A binder to this site on a DUF2147 domain-containing protein from Alphaproteobacteria had to accommodate nonpolar strand residues interspersed with acidic, basic and amide groups, which are costly to strip of water unless given a partner. All structures and binding changes described here were computed, and none was measured.

The target sequence was: MKRLFLIAAATFGFGTAALADPVLGLWRSEPGETGGYVHVRIAGCGGKVCGTITEVKGNSNTSIVGRQIIWDMQARGNGQYRGGKIWAPDQDKTYNSKMTMNGNSLKVEGCVTVFCRGQTWTRIN

The starting nanobody, numbered sequentially along its chain, was: QVQLVESGGGLVQAGGSLRLSCAASGFLPFVWRMEWYRQAPGKEREGVASIRTNGHGTRYADSVKGRFTISRDNAKNTVYLQMNSLKPEDTAVYYCNVVISFLGGKEDHYWGQGTQVTVSA

Co-folded model of the target and the binder:
């Protein structure tokens, strides 16, 4: 059993997203103009980091629950995540994405070429 | 610098038609809504029509419903206002407004310089 845990270290996590990466968990997006926001579960996916919408708050559009909002994100160390994609439901458009985590705050950005705009998501327990 | 440029205004007789257009002069990402406003002399600026870039929704002021049509060309960040059955009370400076936001966050507004529409009796 102890040898199996040591041998199976690669099966413990999803590749290079790092075991116990502090970005994993449940996050709350910033409220929009109408007060609507989402909860996103960030988890490993094929050696990368992905995020799935788990709840919609303050908005009637619950059809997006269960959809991936973030994918292909690569951990770069020091709270940096690069090379990903983000889907913006209000525009129905996908952007290149990067994230920067600082404690319980996660700056999430969408980019078109070098022009980026972002939100800060807050960790939920 | 990005500038919004309206065109297509002018003088027209009541019952006539005009088509306004508004184009960005440069690169303007994260556009999610494009709108037309108007301001008559001595009045406050009022909303006329609005269109969302996600393909879901147009809105019109009650005074223009059935006469005006907003449309857009997403590839060029260009918005149009087809104005039919024009009335003297439609006389105003018409302004294009482009709204930028990300994930429903804080909005930034970009305004054009305006184009004069004058409808004679």
């Amino acid at each position: 059993m102890k040898r199996l845990f040591l041998i199976a270290a690669a099966t413990f996590g999803f590749g290079t997203a790092a075991l116990a990466d502090p970005v994993l968990g449940l996050w709350r997006s910033e409220p929009g103009e109408t007060g609507g926001y989402v909860h996103v579960r960030i988890a490993g996916c094929g050696g990368k980091v992905c995020g799935t919408i788990t709840e919609v708050k303050g908005n009637s559009n619950t059809s997006i629950v269960g959809r991936q909002i973030i994918w292909d994100m690569q951990a770069r160390g020091n709270g940096q995540y690069r090379g990903g994609k983000i889907w913006a439901p209000d525009q129905d458009k996908t952007y290149n994405s990067k994230m920067t985590m600082n404690g319980n705050s996660l700056k999430v950005e969408g980019c078109v070429t070098v022009f980026c705009r972002g939100q800060t998501w807050t960790r939920i327990n | 610098q990005v500038q919004l440029v309206e065109s297509g205004g002018g003088l027209v007789q009541a019952g006539g038609s005009l088509r306004l257009s508004c184009a960005a002069s440069g690169f303007l990402p994260f556009v999610w809504r494009m709108e037309w406003y108007r301001q008559a002399p001595g009045k406050e600026r009022e909303g006329v029509a609005s269109i969302r870039t996600n393909g879901h929704g147009t809105r019109y002021a009650d005074s223009v419903k059935g006469r005006f049509t907003i449309s857009r060309d997403n590839a060029k960040n260009t918005v149009y206002l087809q104005m039919n059955s024009l009335k003297p009370e439609d006389t105003a400076v018409y302004y294009c407004n482009v709204v930028i936001s990300f994930l429903g966050g804080k909005e930034d507004h970009y305004w054009g310089q305006g184009t004069q529409v004058t409808v004679s009796a």

In the starting model, the binder met the target chiefly through CDR1 and CDR3, with N54 contributing from CDR2. This design served as the current lead.

The first round, F30I, gave far weaker computed binding. In CDR1, F30 had rested against target Y95, G110, F115 and R117, whereas the variant could not be placed reliably. A shorter, branched side chain probably could not cover the same surface.

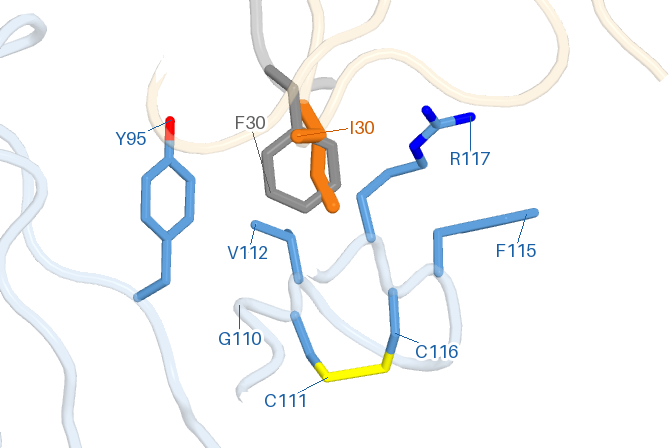
F30I is shown with target Y95, G110, F115 and R117, with the old side chain gray, the new one orange and target residues blue. Dashes in these pictures mark polar contacts in a single prediction; the text goes by what most predictions agree on, which may be fewer bonds.

With F102Y/L103P in CDR3, predicted affinity fell far below the current lead's. F102 had contacted target I86, Y95 and G110, and the L103 backbone had hydrogen-bonded to target Q119. No dependable pose emerged. Proline constrains the backbone and tyrosine adds a hydroxyl, so either could have interfered.

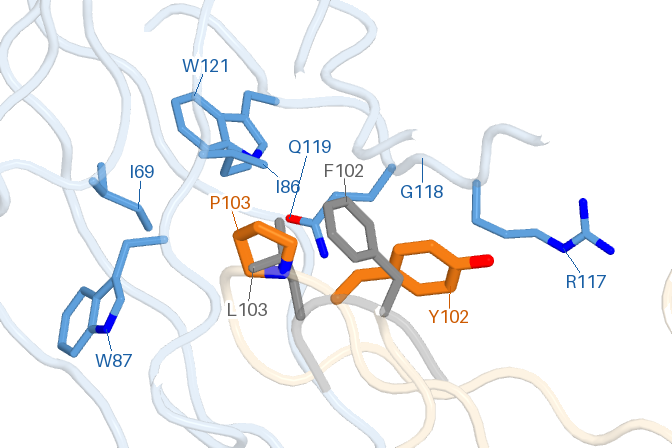
F102Y/L103P is shown with target I86, R117, G118 and Q119.

The G105L variant's affinity was estimated to be lower. In CDR3, G105 had only grazed target Q119, and the variant's placement was uncertain. The contacts offered little explanation, although leucine may have crowded or stiffened the loop.

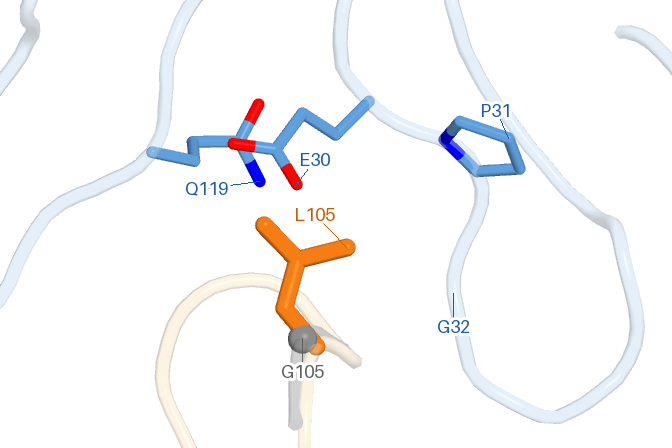
G105L is shown with target E30, P31, G32 and Q119.

Variant I100S/S101H showed a predicted gain in affinity and became the current lead. In CDR3, S100 replaced nonpolar contact with target R117 by a hydrogen bond. H101 kept the backbone bond to target Q91 while adding packing and a hydrogen bond to target D90. Both substitutions plausibly suited these charged partners, but their contributions were not separated.

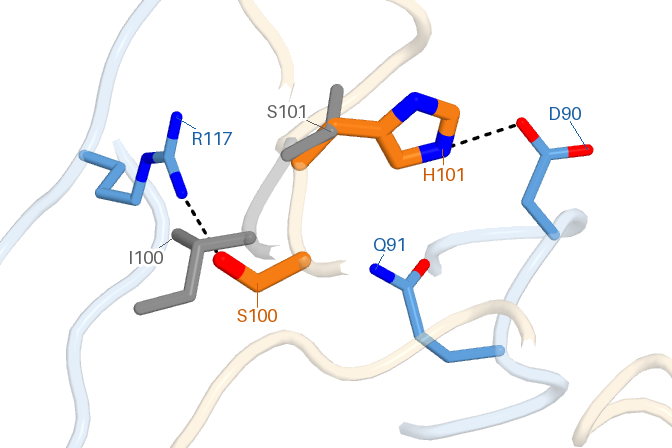
I100S/S101H is shown with target D90, Q91 and R117.

Once S100E was introduced, the nanobody became a tighter binder in the model, and the substitution was carried forward. The hydrogen bond to target R117 became a salt bridge, suggesting that a complementary charge served better than a hydroxyl. Binder P29 also gained backbone bonds to target K93 and Y95, while binder G104 and K106 lost theirs to target E33 and R117, respectively.

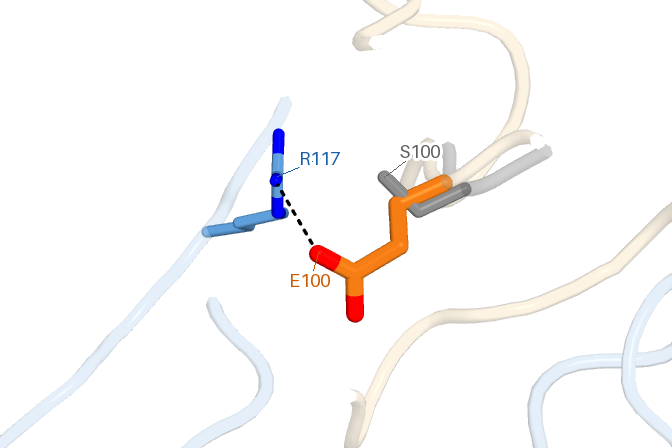
S100E is shown with target R117.

Binding computed for F102D/G104N was far weaker than for this new lead, with no reliable pose. F102 had lain against target I86, A88 and Y95, where burying a carboxylate would probably be costly. G104 had made only glancing contacts, though its replacement may also have mattered.

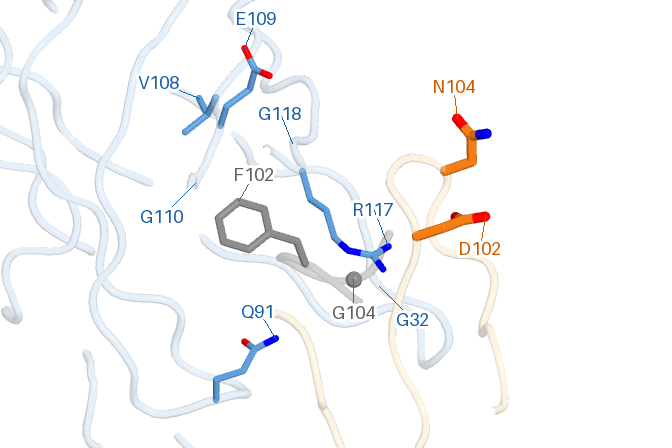
F102D/G104N is overlaid on the earlier design's pose, with target G32, E109, G110 and R117.

Predicted affinity was greatly diminished by F27E. In CDR1, F27 had covered target V112 and F115, but glutamate reached only F115, and binder W32 and N54 also lost contacts. A charge seemed poorly matched to this nonpolar patch.

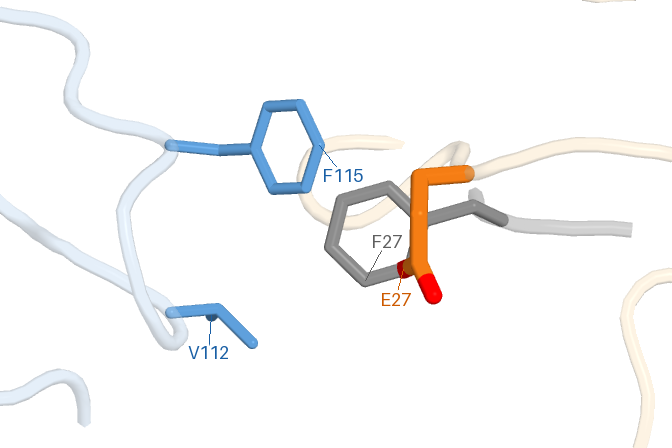
F27E is shown with target V112 and F115.

The affinity of G105A/D108G was estimated to be below the current lead's. A105 merely brushed the target, while G108, also in CDR3, gave up the salt bridge to target R117. Binder E100 lost its bridge too, making weaker charge pairing a likely, though not isolated, cause.

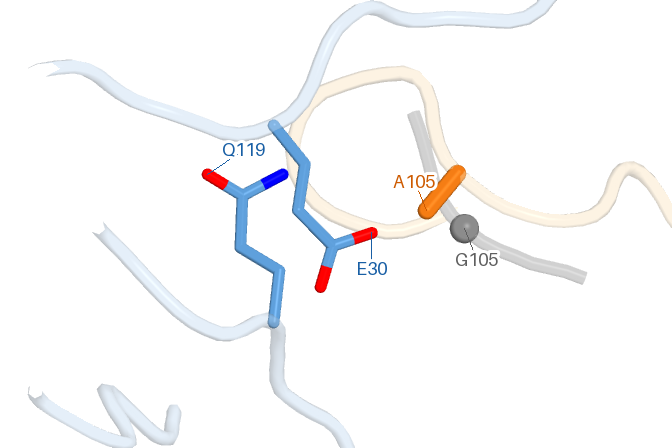
G105A is shown with target E30 and Q119.

Variant F30A registered a large predicted loss in affinity. Alanine preserved the backbone hydrogen bond to target Q91 but no longer touched target Y95, G110 or R117, implying that the backbone bond could not make up for the missing ring.

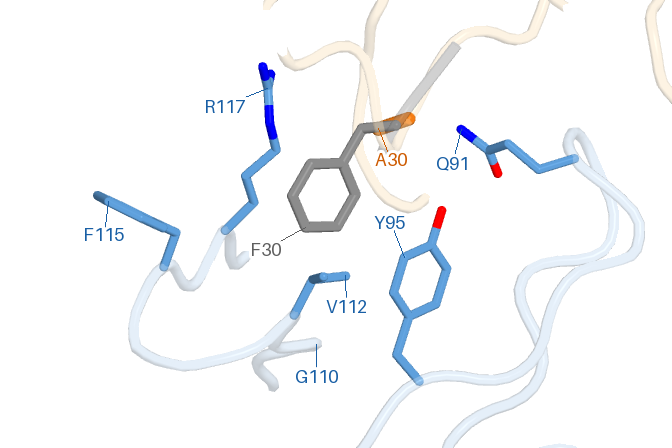
F30A is shown with target Q91, Y95, G110 and R117.

With V31G in CDR1, the nanobody was predicted to become a much weaker binder. Valine had scarcely met target Q91, and glycine gained a backbone bond to it. However, binder F30 lost contact with target G110, and binder W32 with target D90 and Q91. Valine may therefore have held its aromatic neighbors in position.

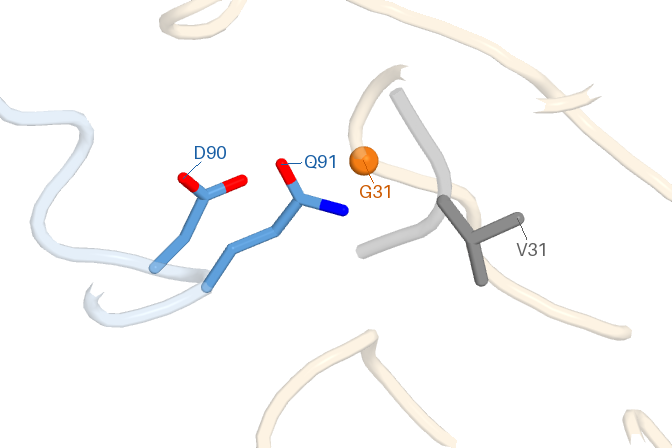
V31G is shown with target D90 and Q91.

The computation for F30V gave far weaker binding and no trustworthy pose. Like isoleucine, valine branches near the backbone and presumably could not reproduce the ring's contacts with target Y95, G110 and R117.

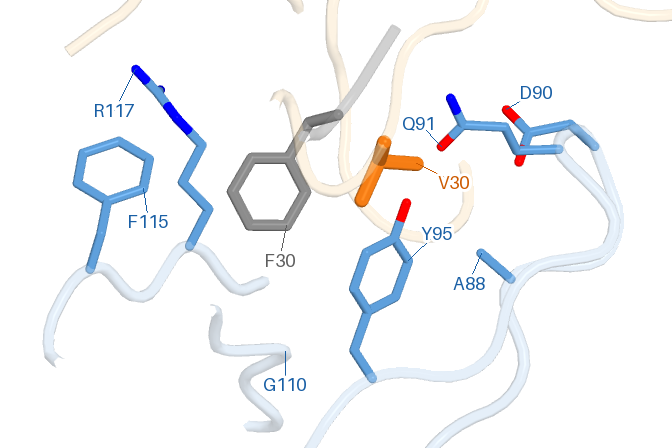
F30V is shown with target Q91, Y95, G110 and R117.

Modelled affinity dropped steeply with F30L. Leucine retained contact with target Q91, Y95 and R117 but not G110, and binder F102 lost its packing against target A88 and Y95. Hydrophobicity alone appeared insufficient at this position.

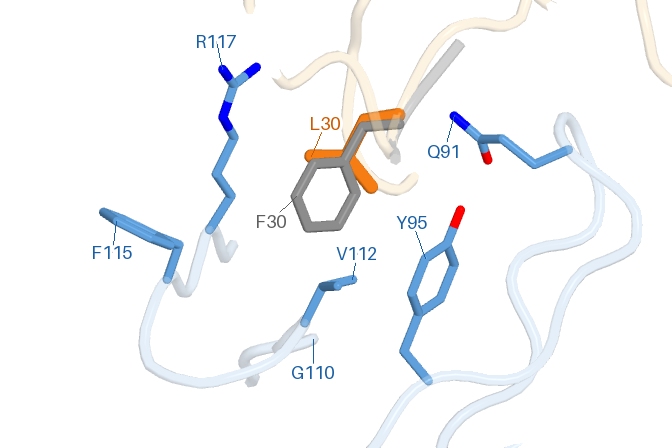
F30L is shown with target Q91, Y95, G110 and R117.

The F102Y variant's affinity was estimated to be far lower than the current lead's. Tyrosine added a hydrogen bond to the backbone of target G110 but lost contact with target A88 and Y95. Accommodating the hydroxyl probably cost more than the new bond returned.

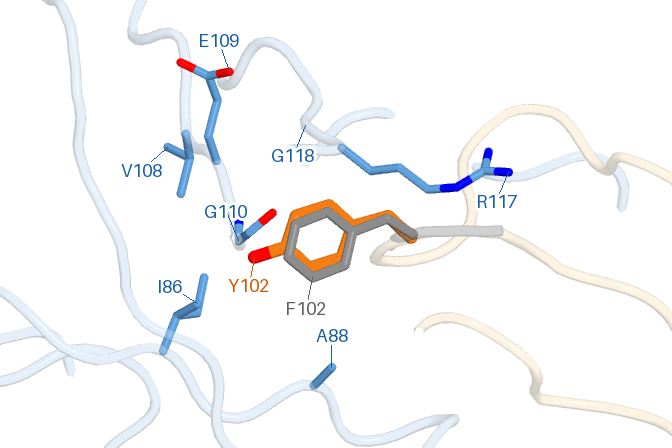
F102Y is shown with target I86, A88, G110 and R117.

Variant F30W/L103H incurred a large computed loss in affinity and could not be positioned with confidence. It enlarged the ring facing target Y95 and put a polar group where L103 had met target I86, A88 and Q119. This round alone could not distinguish the two effects.

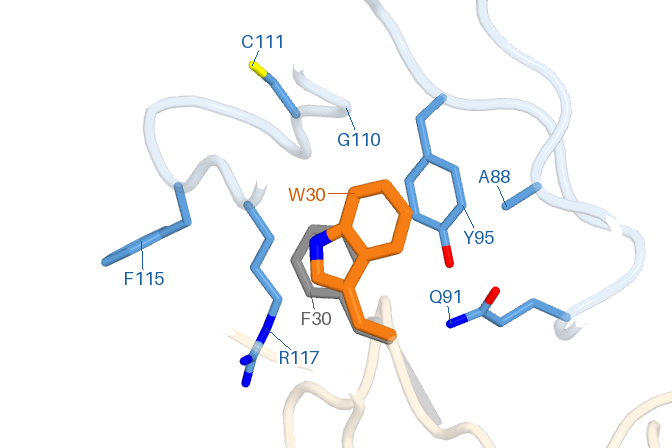
F30W is overlaid on the earlier design's pose, with target Q91, Y95, F115 and R117.

Once F30L/E100D was introduced, the nanobody was expected to bind far more weakly, and its pose was unresolved. The shorter aspartate might have reached target R117 less readily, but F30L alone had already been very unfavorable, leaving the effect of E100D unknown.

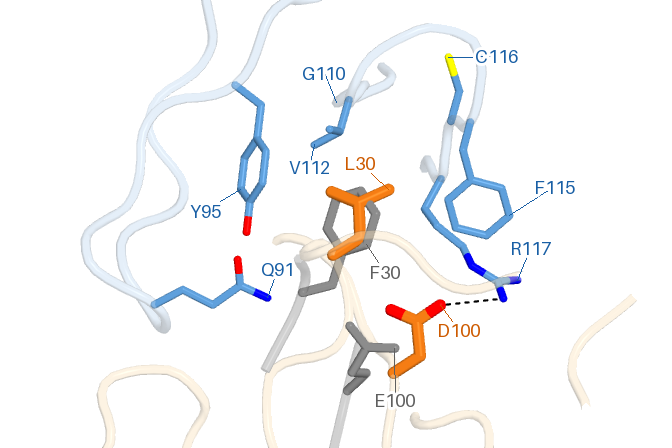
F30L/E100D is shown with target Y95, G110 and R117.

Weaker binding was computed for F27N/G105S. N27 kept contact with target F115 but lost target V112, while S105, like glycine, only skimmed the surface. Reduced nonpolar coverage was a plausible cause, although the serine could have contributed.

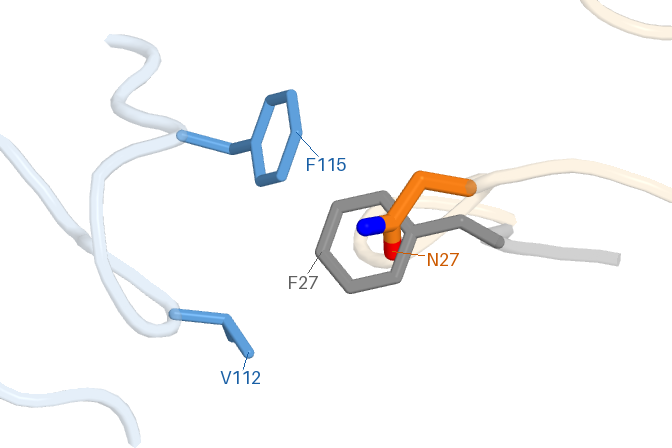
F27N is shown with target V112 and F115.

Predicted affinity declined sharply with N54Y/L103I. In CDR2, tyrosine still touched target Q91 and D92 but lacked asparagine's hydrogen bonds to the backbone of target P89 and D90. I103 kept its backbone bond to target Q119 but no longer packed against it. Either loss could have mattered.

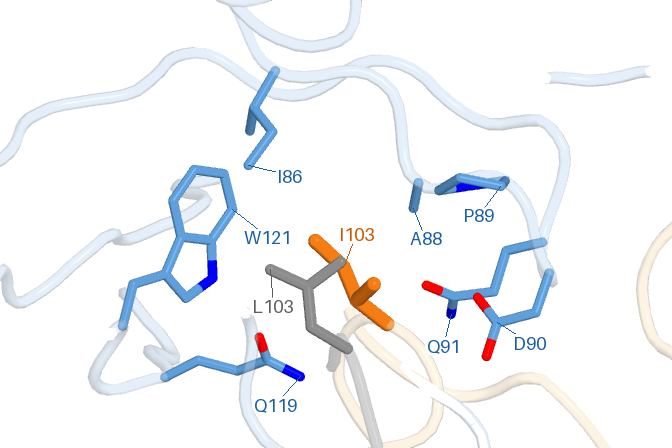
L103I is shown with target I86, A88 and Q119.

The P29A/F30W variant's affinity was estimated to be close to that of the current lead, which was retained. In CDR1, A29 preserved proline's backbone bonds and its contact with target V112. W30 kept target Q91, Y95 and R117, exchanging G110 for F115 and C116. A larger aromatic ring thus seemed tolerable, at least beside A29, casting suspicion on L103H in the earlier pairing.

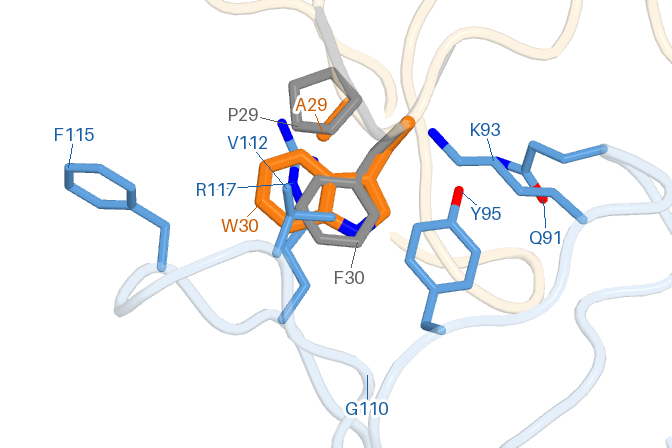
P29A/F30W is shown with target K93, Y95, V112, F115 and R117.

The best design overall carried I100E/S101H relative to the start and was predicted to bind far more tightly, with moderate confidence in its modelled interface. Its sequence was: QVQLVESGGGLVQAGGSLRLSCAASGFLPFVWRMEWYRQAPGKEREGVASIRTNGHGTRYADSVKGRFTISRDNAKNTVYLQMNSLKPEDTAVYYCNVVEHFLGGKEDHYWGQGTQVTVSA

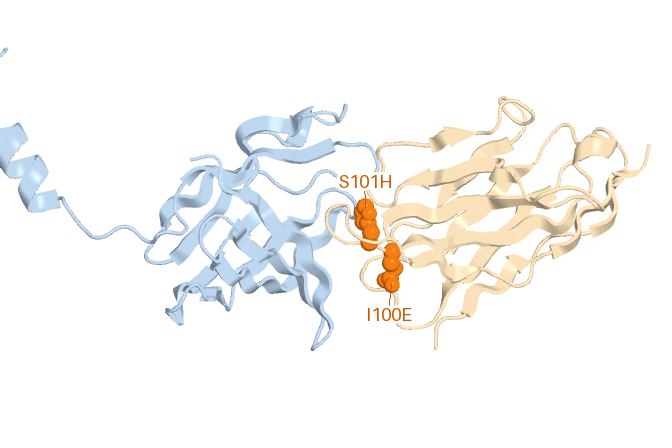
The final complex is shown with the target pale blue, the binder pale orange and the I100E/S101H side chains as orange spheres.

The predictions favored a binder with aromatic packing supported by matched polar groups. Binder position 30 suited a broad aromatic ring against target Y95 and R117, position 102 suited phenylalanine against target I86, A88 and Y95, and F27 covered target V112 and F115. Around these, the favored design paired E100 and D108 with target R117 and H101 with target D90, and kept N54 and L103, although among these five only position 100 was varied alone. The predictions argued against aliphatic residues at binder position 30, polar replacements at 27 or 102, glycine at 31 and leucine at 105, and an added hydrogen bond did not rescue the variants at 31 or 102 that gave up aromatic packing.